# Changes to a minibinder against a GntR family regulator

The target is a GntR family transcriptional regulator from Paracoccaceae, or possibly one domain of it. The binding site is mostly helical, with a hydrophobic surface bordered by charged and polar side chains.

Target sequence: MRPTGIPAKATRASRLAEDVRQAILDGKMPPGAKINLDRLRDAYGVSLSPLREAVARLTHTGLVELEDQRGYRIADVSPDNLAEVTRLRAELESLAVGIATNNAGLDWEAAVMAAQHRLARTDPAQNPAAWDAAHTNLHTTLAAGAGMPILSEFCLVLMGLAERYRRICGASATPDDLAEHAEIAGAAAVRRDAGTASRLLRDHIERGGERLLHQFRTMTGAMP

Starting design, a 64-residue minibinder: MFEEFLEEAKKAKDPKSAAKVLKKFEKKAKKESGSKSFSGWSREQKIAALAILLAAAENIRKNQ

A model of the two together, with the target as the first chain:
């Protein structure tokens, strides 16, 4: 598993891509907005070539879309899209953790418990962005144990799309979220109970998605 | 070709069976694409991989 930050030896385009991704998640580049490469060039103090590459890389995240002959745009949001992302996450992440629980070794177990510990030690009220990052890292770690790069890539894309919805809604962790993540990590990495880990993770994603969908509809229904 | 993998995925009883189907598909996709990584696959190949995974996940859930 790669570090969450950009390594010192990462390409210029990779570092730019992560910076732009964070700007999207922070809401500085709102959904549906056309990406103005000249403005980004000026804001980041870089040339257009690595910036174009960075933005093109972001199309693989689902956060940026290439429009035929119209350039790049920040992907739209909608209640239907959020419901679809939630449904796909529930299916694919539960499959992945089931595979991981059956097959992954001790390094994965340690990584899961470390990720859970970091999440548990992050105060969502004091640092919502750090909490979201730790939350996504736990889900990523659980899925990575499957040893299936194709499955992992789909999970990563969907997790990033879900993270954006949480940021848009200002979603807060609940006390039940902490208990649920601990139970999932225990079933997966300690008890190695694949059926329970898969079921708990699916239920967790579905409940969280339902709450987020309600919050998103309320928020967008109040805005013209 | 894609349809045979999809039908096999629909019969996957457990996560190990699902992984085997996907590995078979991955091998064929790499042969057709010239040994590219997943990120270099066509949209059609990526959609096929997703359909295979979803069919397997659905069948596994129905049998739990």

The binder's second helix lies along target Gly98, Ile99, Met148 and Ile150. The loop that follows meets target Ile150, Glu153 and Phe154, and the third helix covers target Leu88, Glu91, Leu92, Leu95, Leu151 and Phe154. All structures and effects on binding here are computed estimates, not measurements.

## R61Q

With R61Q, the binder likely ranks far below the running best, here the starting design. In the third helix, binder Arg61 forms a salt bridge with target Glu91 while lying against the like-charged target Arg202. Glutamine hydrogen-bonds to Arg202 but gives up the bridge. The ion pair appears to be worth much more than relief from the neighbouring positive charge, and Arg61 stays.

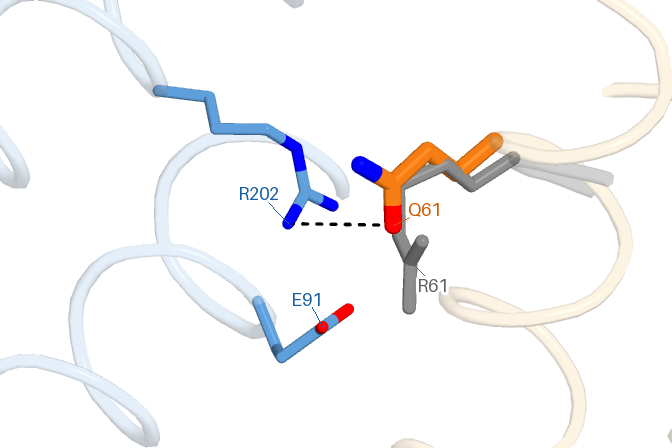
R61Q beside target Glu91 and Arg202, with the old side chain in gray, the new one in orange and target residues in blue. The close-ups each come from a single predicted structure, whose polar contacts are dashed; some don't hold up in repeat predictions, and the text doesn't count them.

## F2D

With F2D, the binder is expected to bind about as tightly as before. Position 2 is in the first helix, and neither phenylalanine nor aspartate has a lasting contact with the target, which probably explains the indifference. The change is not kept.

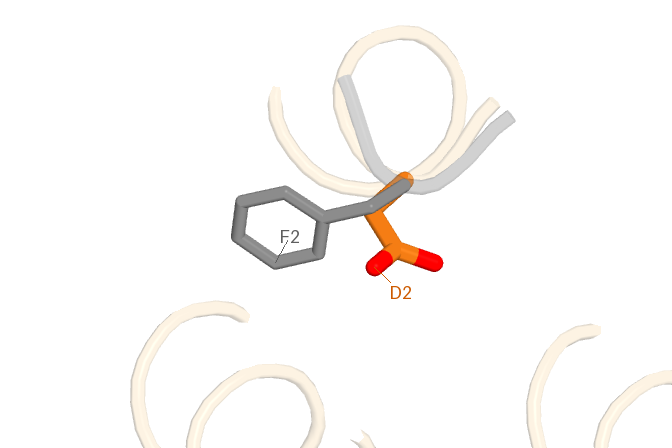
F2D, with no target residue near enough to be drawn.

## A19F

By the model's reckoning, the A19F mutant is a stronger binder than the running best. Binder Ala19, in the second helix, reaches only target Met148. Phenylalanine keeps that contact and extends to target Ile99, so the ring plausibly covers hydrophobic surface that a methyl group leaves open. This mutant becomes the running best.

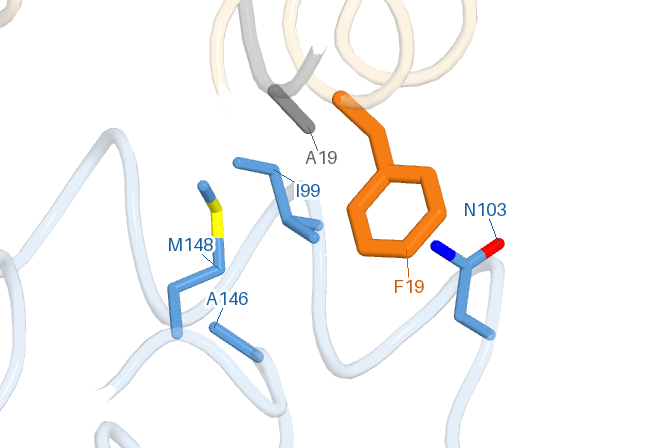
A19F with target Ile99, Asn103, Ala146 and Met148.

## A49P, L50N and L53I

The complex with the binder bearing A49P, L50N and L53I is predicted to be far looser than with the running best. All three original third-helix residues touch target Phe154, and binder Leu53 also meets target Leu151. The mutant cannot be placed reliably, so its contacts are unknown. Proline can disrupt a helix, asparagine is polar and isoleucine branches close to the backbone, but their effects cannot be separated. None is kept.

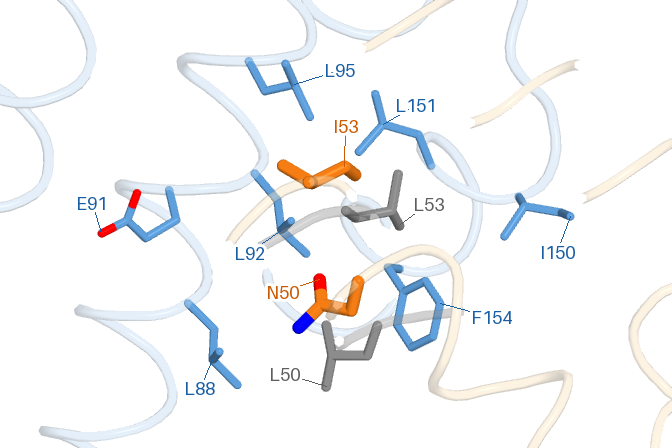
L53I and L50N laid onto the earlier design's pose, with target Leu88, Glu91, Leu92, Leu95, Ile150, Leu151 and Phe154.

## P15H

As for P15H, the binder ends up with better predicted binding. Binder Pro15, early in the second helix, rests on target Gly98 and Ile99, and histidine adds target Leu95. Elsewhere, binder Phe19 gains target Asn103, binder Leu22 gains target Leu95, and binder Glu26 hydrogen-bonds to the backbone of target Leu151. The benefit may therefore come from a better-seated helix as well as the ring itself. His15 joins Phe19 in the running best.

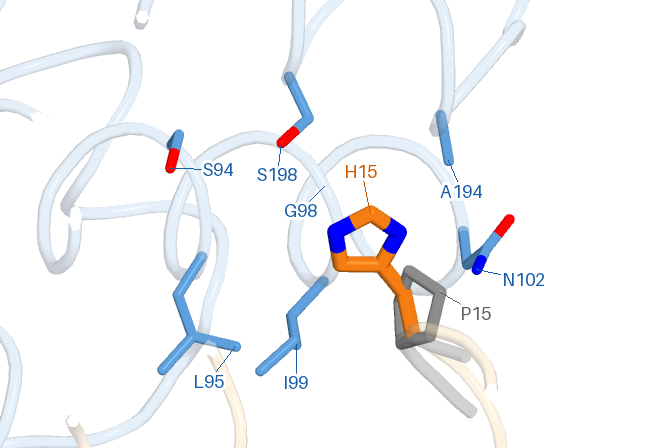
P15H with target Ser94, Leu95, Gly98, Ile99, Asn102, Ala194 and Ser198.

## L22M

With L22M, the binder likely ranks below the running best. In the second helix, binder Leu22 bridges target Leu95 and Met148, whereas methionine touches only Met148. A turn away, binder Glu26 loses Met148 and its hydrogen bonds to the backbone of target Ile150 and Leu151. Despite some new contacts elsewhere, the flexible methionine seems to position this helix less well. Leu22 stays.

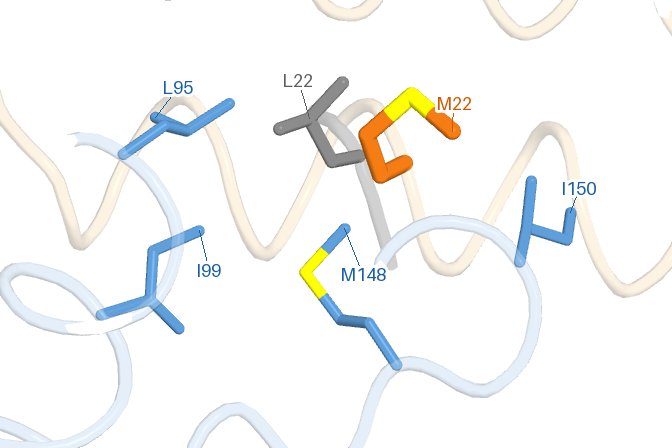
L22M with target Leu95, Ile99, Met148 and Ile150.

## A57I

With A57I, the binder is expected to bind much less tightly. Binder Ala57, in the third helix, sits against target Glu91 and Leu95, and isoleucine adds target Leu92. However, binder Phe19, Leu22 and Glu26 lose target Asn103, Leu95 and Met148, respectively. Extra bulk in a snug spot may be levering the second helix away from the target. Ala57 stays.

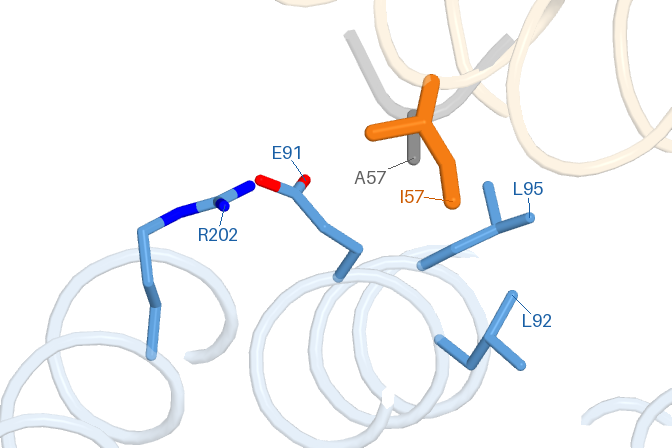
A57I with target Glu91, Leu92, Leu95 and Arg202.

## E26I

By the model's reckoning, the E26I mutant is a weaker binder than the running best. Binder Glu26 lies against target Met148 and Ile150 and hydrogen-bonds to the backbone of target Ile150 and Leu151. Isoleucine has no polar tip and retains only a nonpolar contact with Ile150, while binder Leu22, Ser39 and Ala49 also lose contacts. Even among hydrophobic neighbours, this position seems to need a hydrogen-bonding partner for the backbone. Glu26 stays.

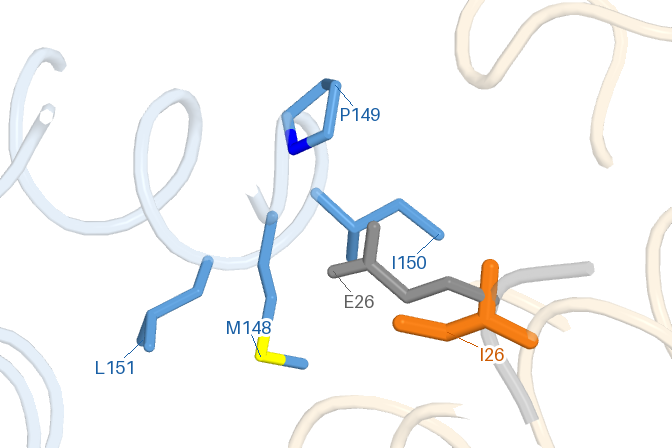
E26I with target Met148, Pro149, Ile150 and Leu151.

## L50M

The complex with the binder bearing L50M is predicted to be about as tight as with the running best. In the third helix, binder Leu50 touches target Phe154, and methionine also reaches target Leu92. Either hydrophobic side chain apparently serves, and the added contact brings no clear benefit. The running best keeps Leu50.

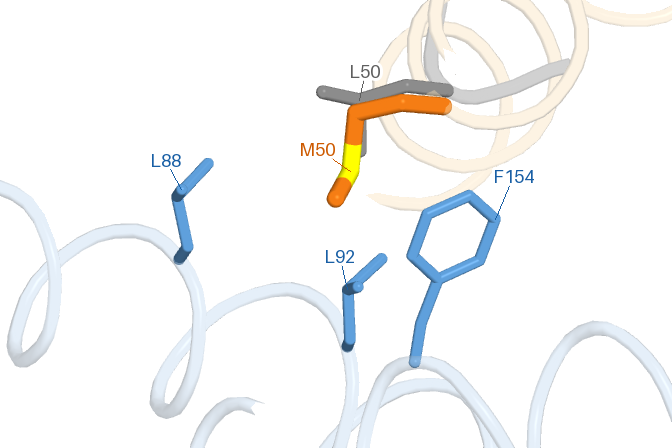
L50M with target Leu88, Leu92 and Phe154.

## E26Q

As for E26Q, the binder is predicted to bind about as well as before. Glutamine has glutamate's length and keeps the contacts with target Met148 and Ile150, including the hydrogen bond to the Ile150 backbone. It loses the bond to target Leu151 and picks up target Pro149, with mixed gains and losses elsewhere. Set beside E26I, this suggests that reach and hydrogen bonding matter more than negative charge. The change is not carried forward.

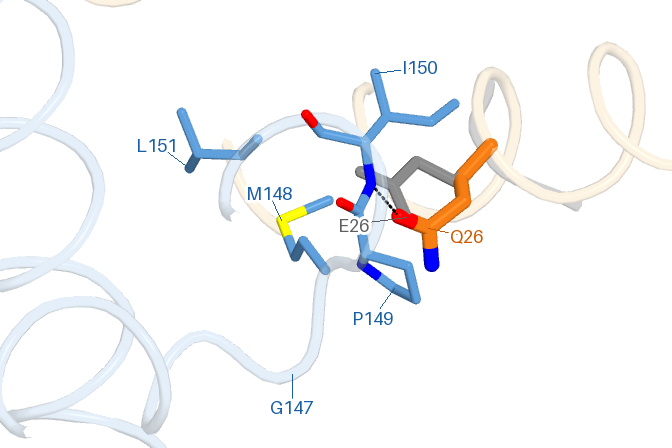
E26Q with target Gly147, Met148, Pro149, Ile150 and Leu151.

## K30T, F38L and L53F

With K30T, F38L and L53F, the binder likely ranks above the running best. Binder Thr30 only grazes target Ile150, where lysine had no lasting contact. In the loop, binder Leu38 retains phenylalanine's contacts with target Ile150, Glu153 and Phe154 and adds a backbone hydrogen bond to Glu153, which binder Ser37 now bonds to as well.

In the third helix, binder Phe53 keeps target Leu151 and Phe154 and trades target Leu95 for Met148 and Ile150. Both the better-anchored loop and the broader ring could help, and this mutant cannot apportion the credit. All three changes enter the running best.

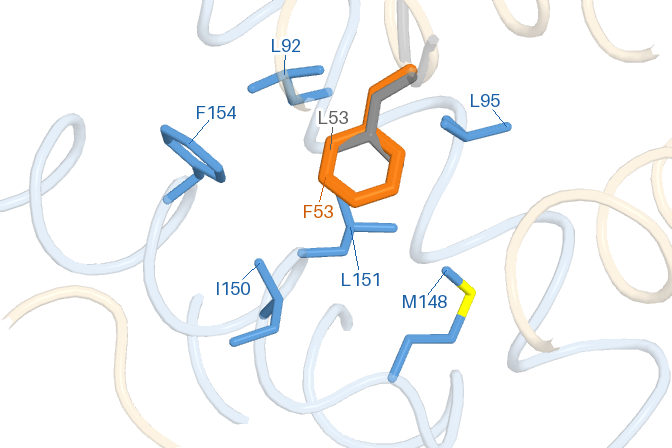
L53F with target Leu92, Leu95, Met148, Ile150, Leu151 and Phe154.

## A18M, F53I and E58V

With A18M, F53I and E58V, the binder is expected to bind much less tightly. Before and after, binder positions 18 and 58 only brush target Leu95 and Glu91, respectively. Binder Ile53 gains target Leu92 but loses the ring's contacts with target Met148 and Ile150, and binder Leu22 comes off target Leu95. Position 53 is the natural suspect, though it is not isolated here. None of the changes is kept.

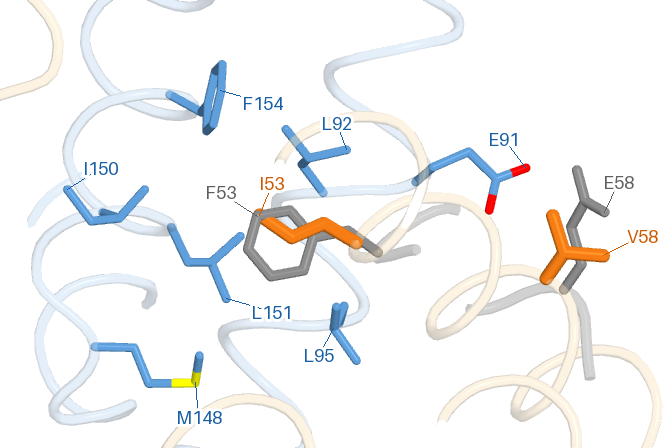
F53I and E58V with target Glu91, Leu92, Leu95, Met148, Ile150, Leu151 and Phe154.

## L22D, L38Y and E58R

By the model's reckoning, the mutant with L22D, L38Y and E58R is a far weaker binder than the running best. Binder Asp22 puts a charge beside target Met148 and loses target Leu95. Binder Tyr38 loses target Phe154 and the backbone hydrogen bond to target Glu153, while binder Arg58, like the glutamate before it, only skims target Glu91. Binder Glu26 also loses its hold on target Met148 and Ile150. Either of the first two changes could be costly, and the set is dropped.

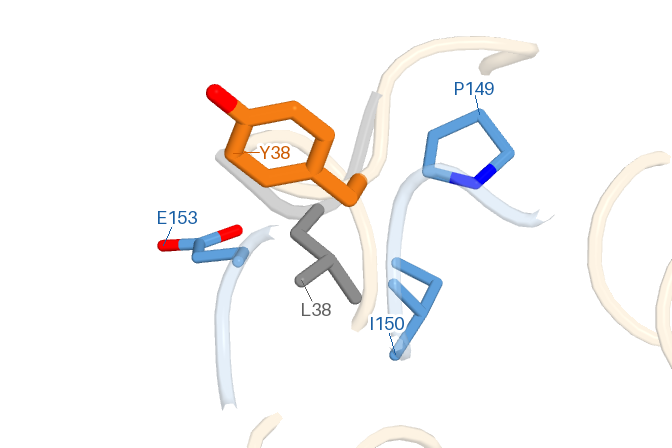
L38Y with target Pro149, Ile150 and Glu153, the old binder being laid onto the new pose.

## E26N

The complex with the binder bearing E26N is predicted to be looser than with the running best. Asparagine still touches target Ile150 but loses target Met148 and glutamate's hydrogen bonds to the backbone. Binder Lys23 also loses its bond to the backbone of target Gly147. Since glutamine is tolerated and is just one carbon longer, asparagine is probably too short. Glu26 stays.

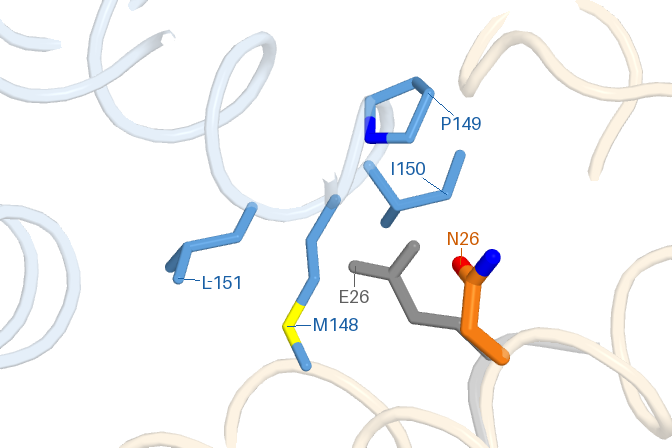
E26N with target Met148, Pro149, Ile150 and Leu151.

## F53V

As for F53V, the binder ends up with far worse predicted binding. Valine touches target Leu92 and Leu151 but gives up target Met148, Ile150 and Phe154, and binder Leu22 and Glu26 lose contacts too. This single change shows how much the predicted interface depends on position 53. A small side chain branched near the backbone seems unable to span the patch, which also fits both mutants carrying Ile53. Phe53 stays.

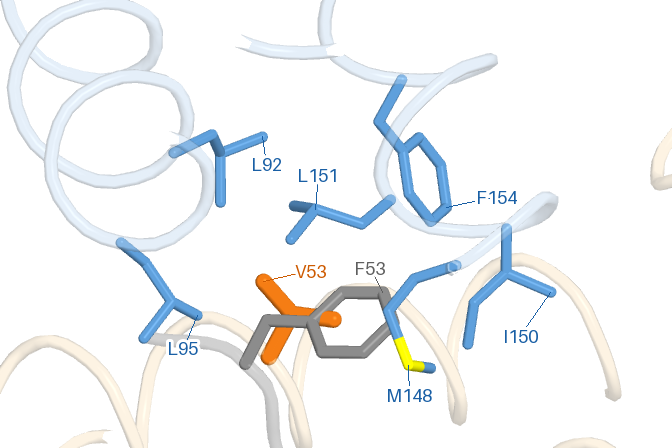
F53V with target Leu92, Leu95, Met148, Ile150, Leu151 and Phe154.

## L38G

With L38G, the binder likely ranks below the running best. Glycine preserves the loop's backbone hydrogen bond to target Glu153 but has no side chain to lay against target Ile150, Glu153 and Phe154. Binder Glu26 also loses its bonds to the target backbone. The loop's hydrogen bond is apparently not enough without hydrophobic cover beside it. Leu38 stays.

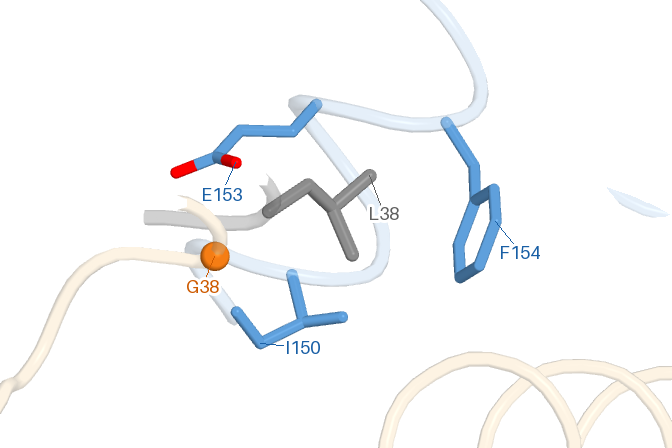
L38G with target Ile150, Glu153 and Phe154.

## The final design

The best design carries P15H, A19F, K30T, F38L and L53F. It is predicted to bind far better than the starting design, with a confidently modelled interface.

Final sequence: MFEEFLEEAKKAKDHKSAFKVLKKFEKKATKESGSKSLSGWSREQKIAALAIFLAAAENIRKNQ

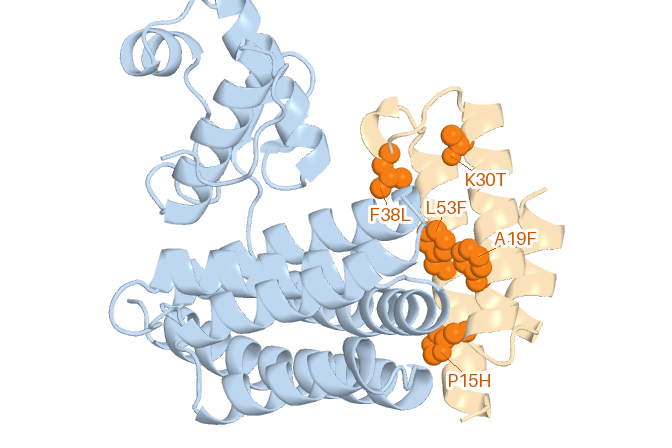
The whole final complex, with the target in pale blue, the binder in pale orange and side chains that differ from the start as orange spheres.

## What this target wants from a binder

The predictions favor broad hydrophobic coverage of target Met148, Ile150, Leu151 and Phe154, best supplied here by phenylalanine at binder position 53, with leucine at 38 alongside. On the second helix, they favor histidine at 15, phenylalanine at 19 and leucine at 22, which together cover target Leu95, Ile99 and Met148. Binder position 50 accepts leucine or methionine, while 57 does better as alanine than as isoleucine. Binder Leu54 covers target Leu88 and Leu92 but is untested.

Among polar contacts, the predictions favor arginine at binder position 61 to pair with target Glu91, and glutamate or glutamine at 26 to reach the target backbone around Ile150. The loop's hydrogen bonds to target Glu153 belong to the best design, though their own contribution is not isolated.

They disfavor neutralizing binder Arg61, putting a short or nonpolar side chain at 26, shrinking 38 or 53, enlarging 57 and placing methionine at 22. An extra local contact is a poor guide by itself, since predicted binding often falls when a change disturbs the second helix's hold on the target.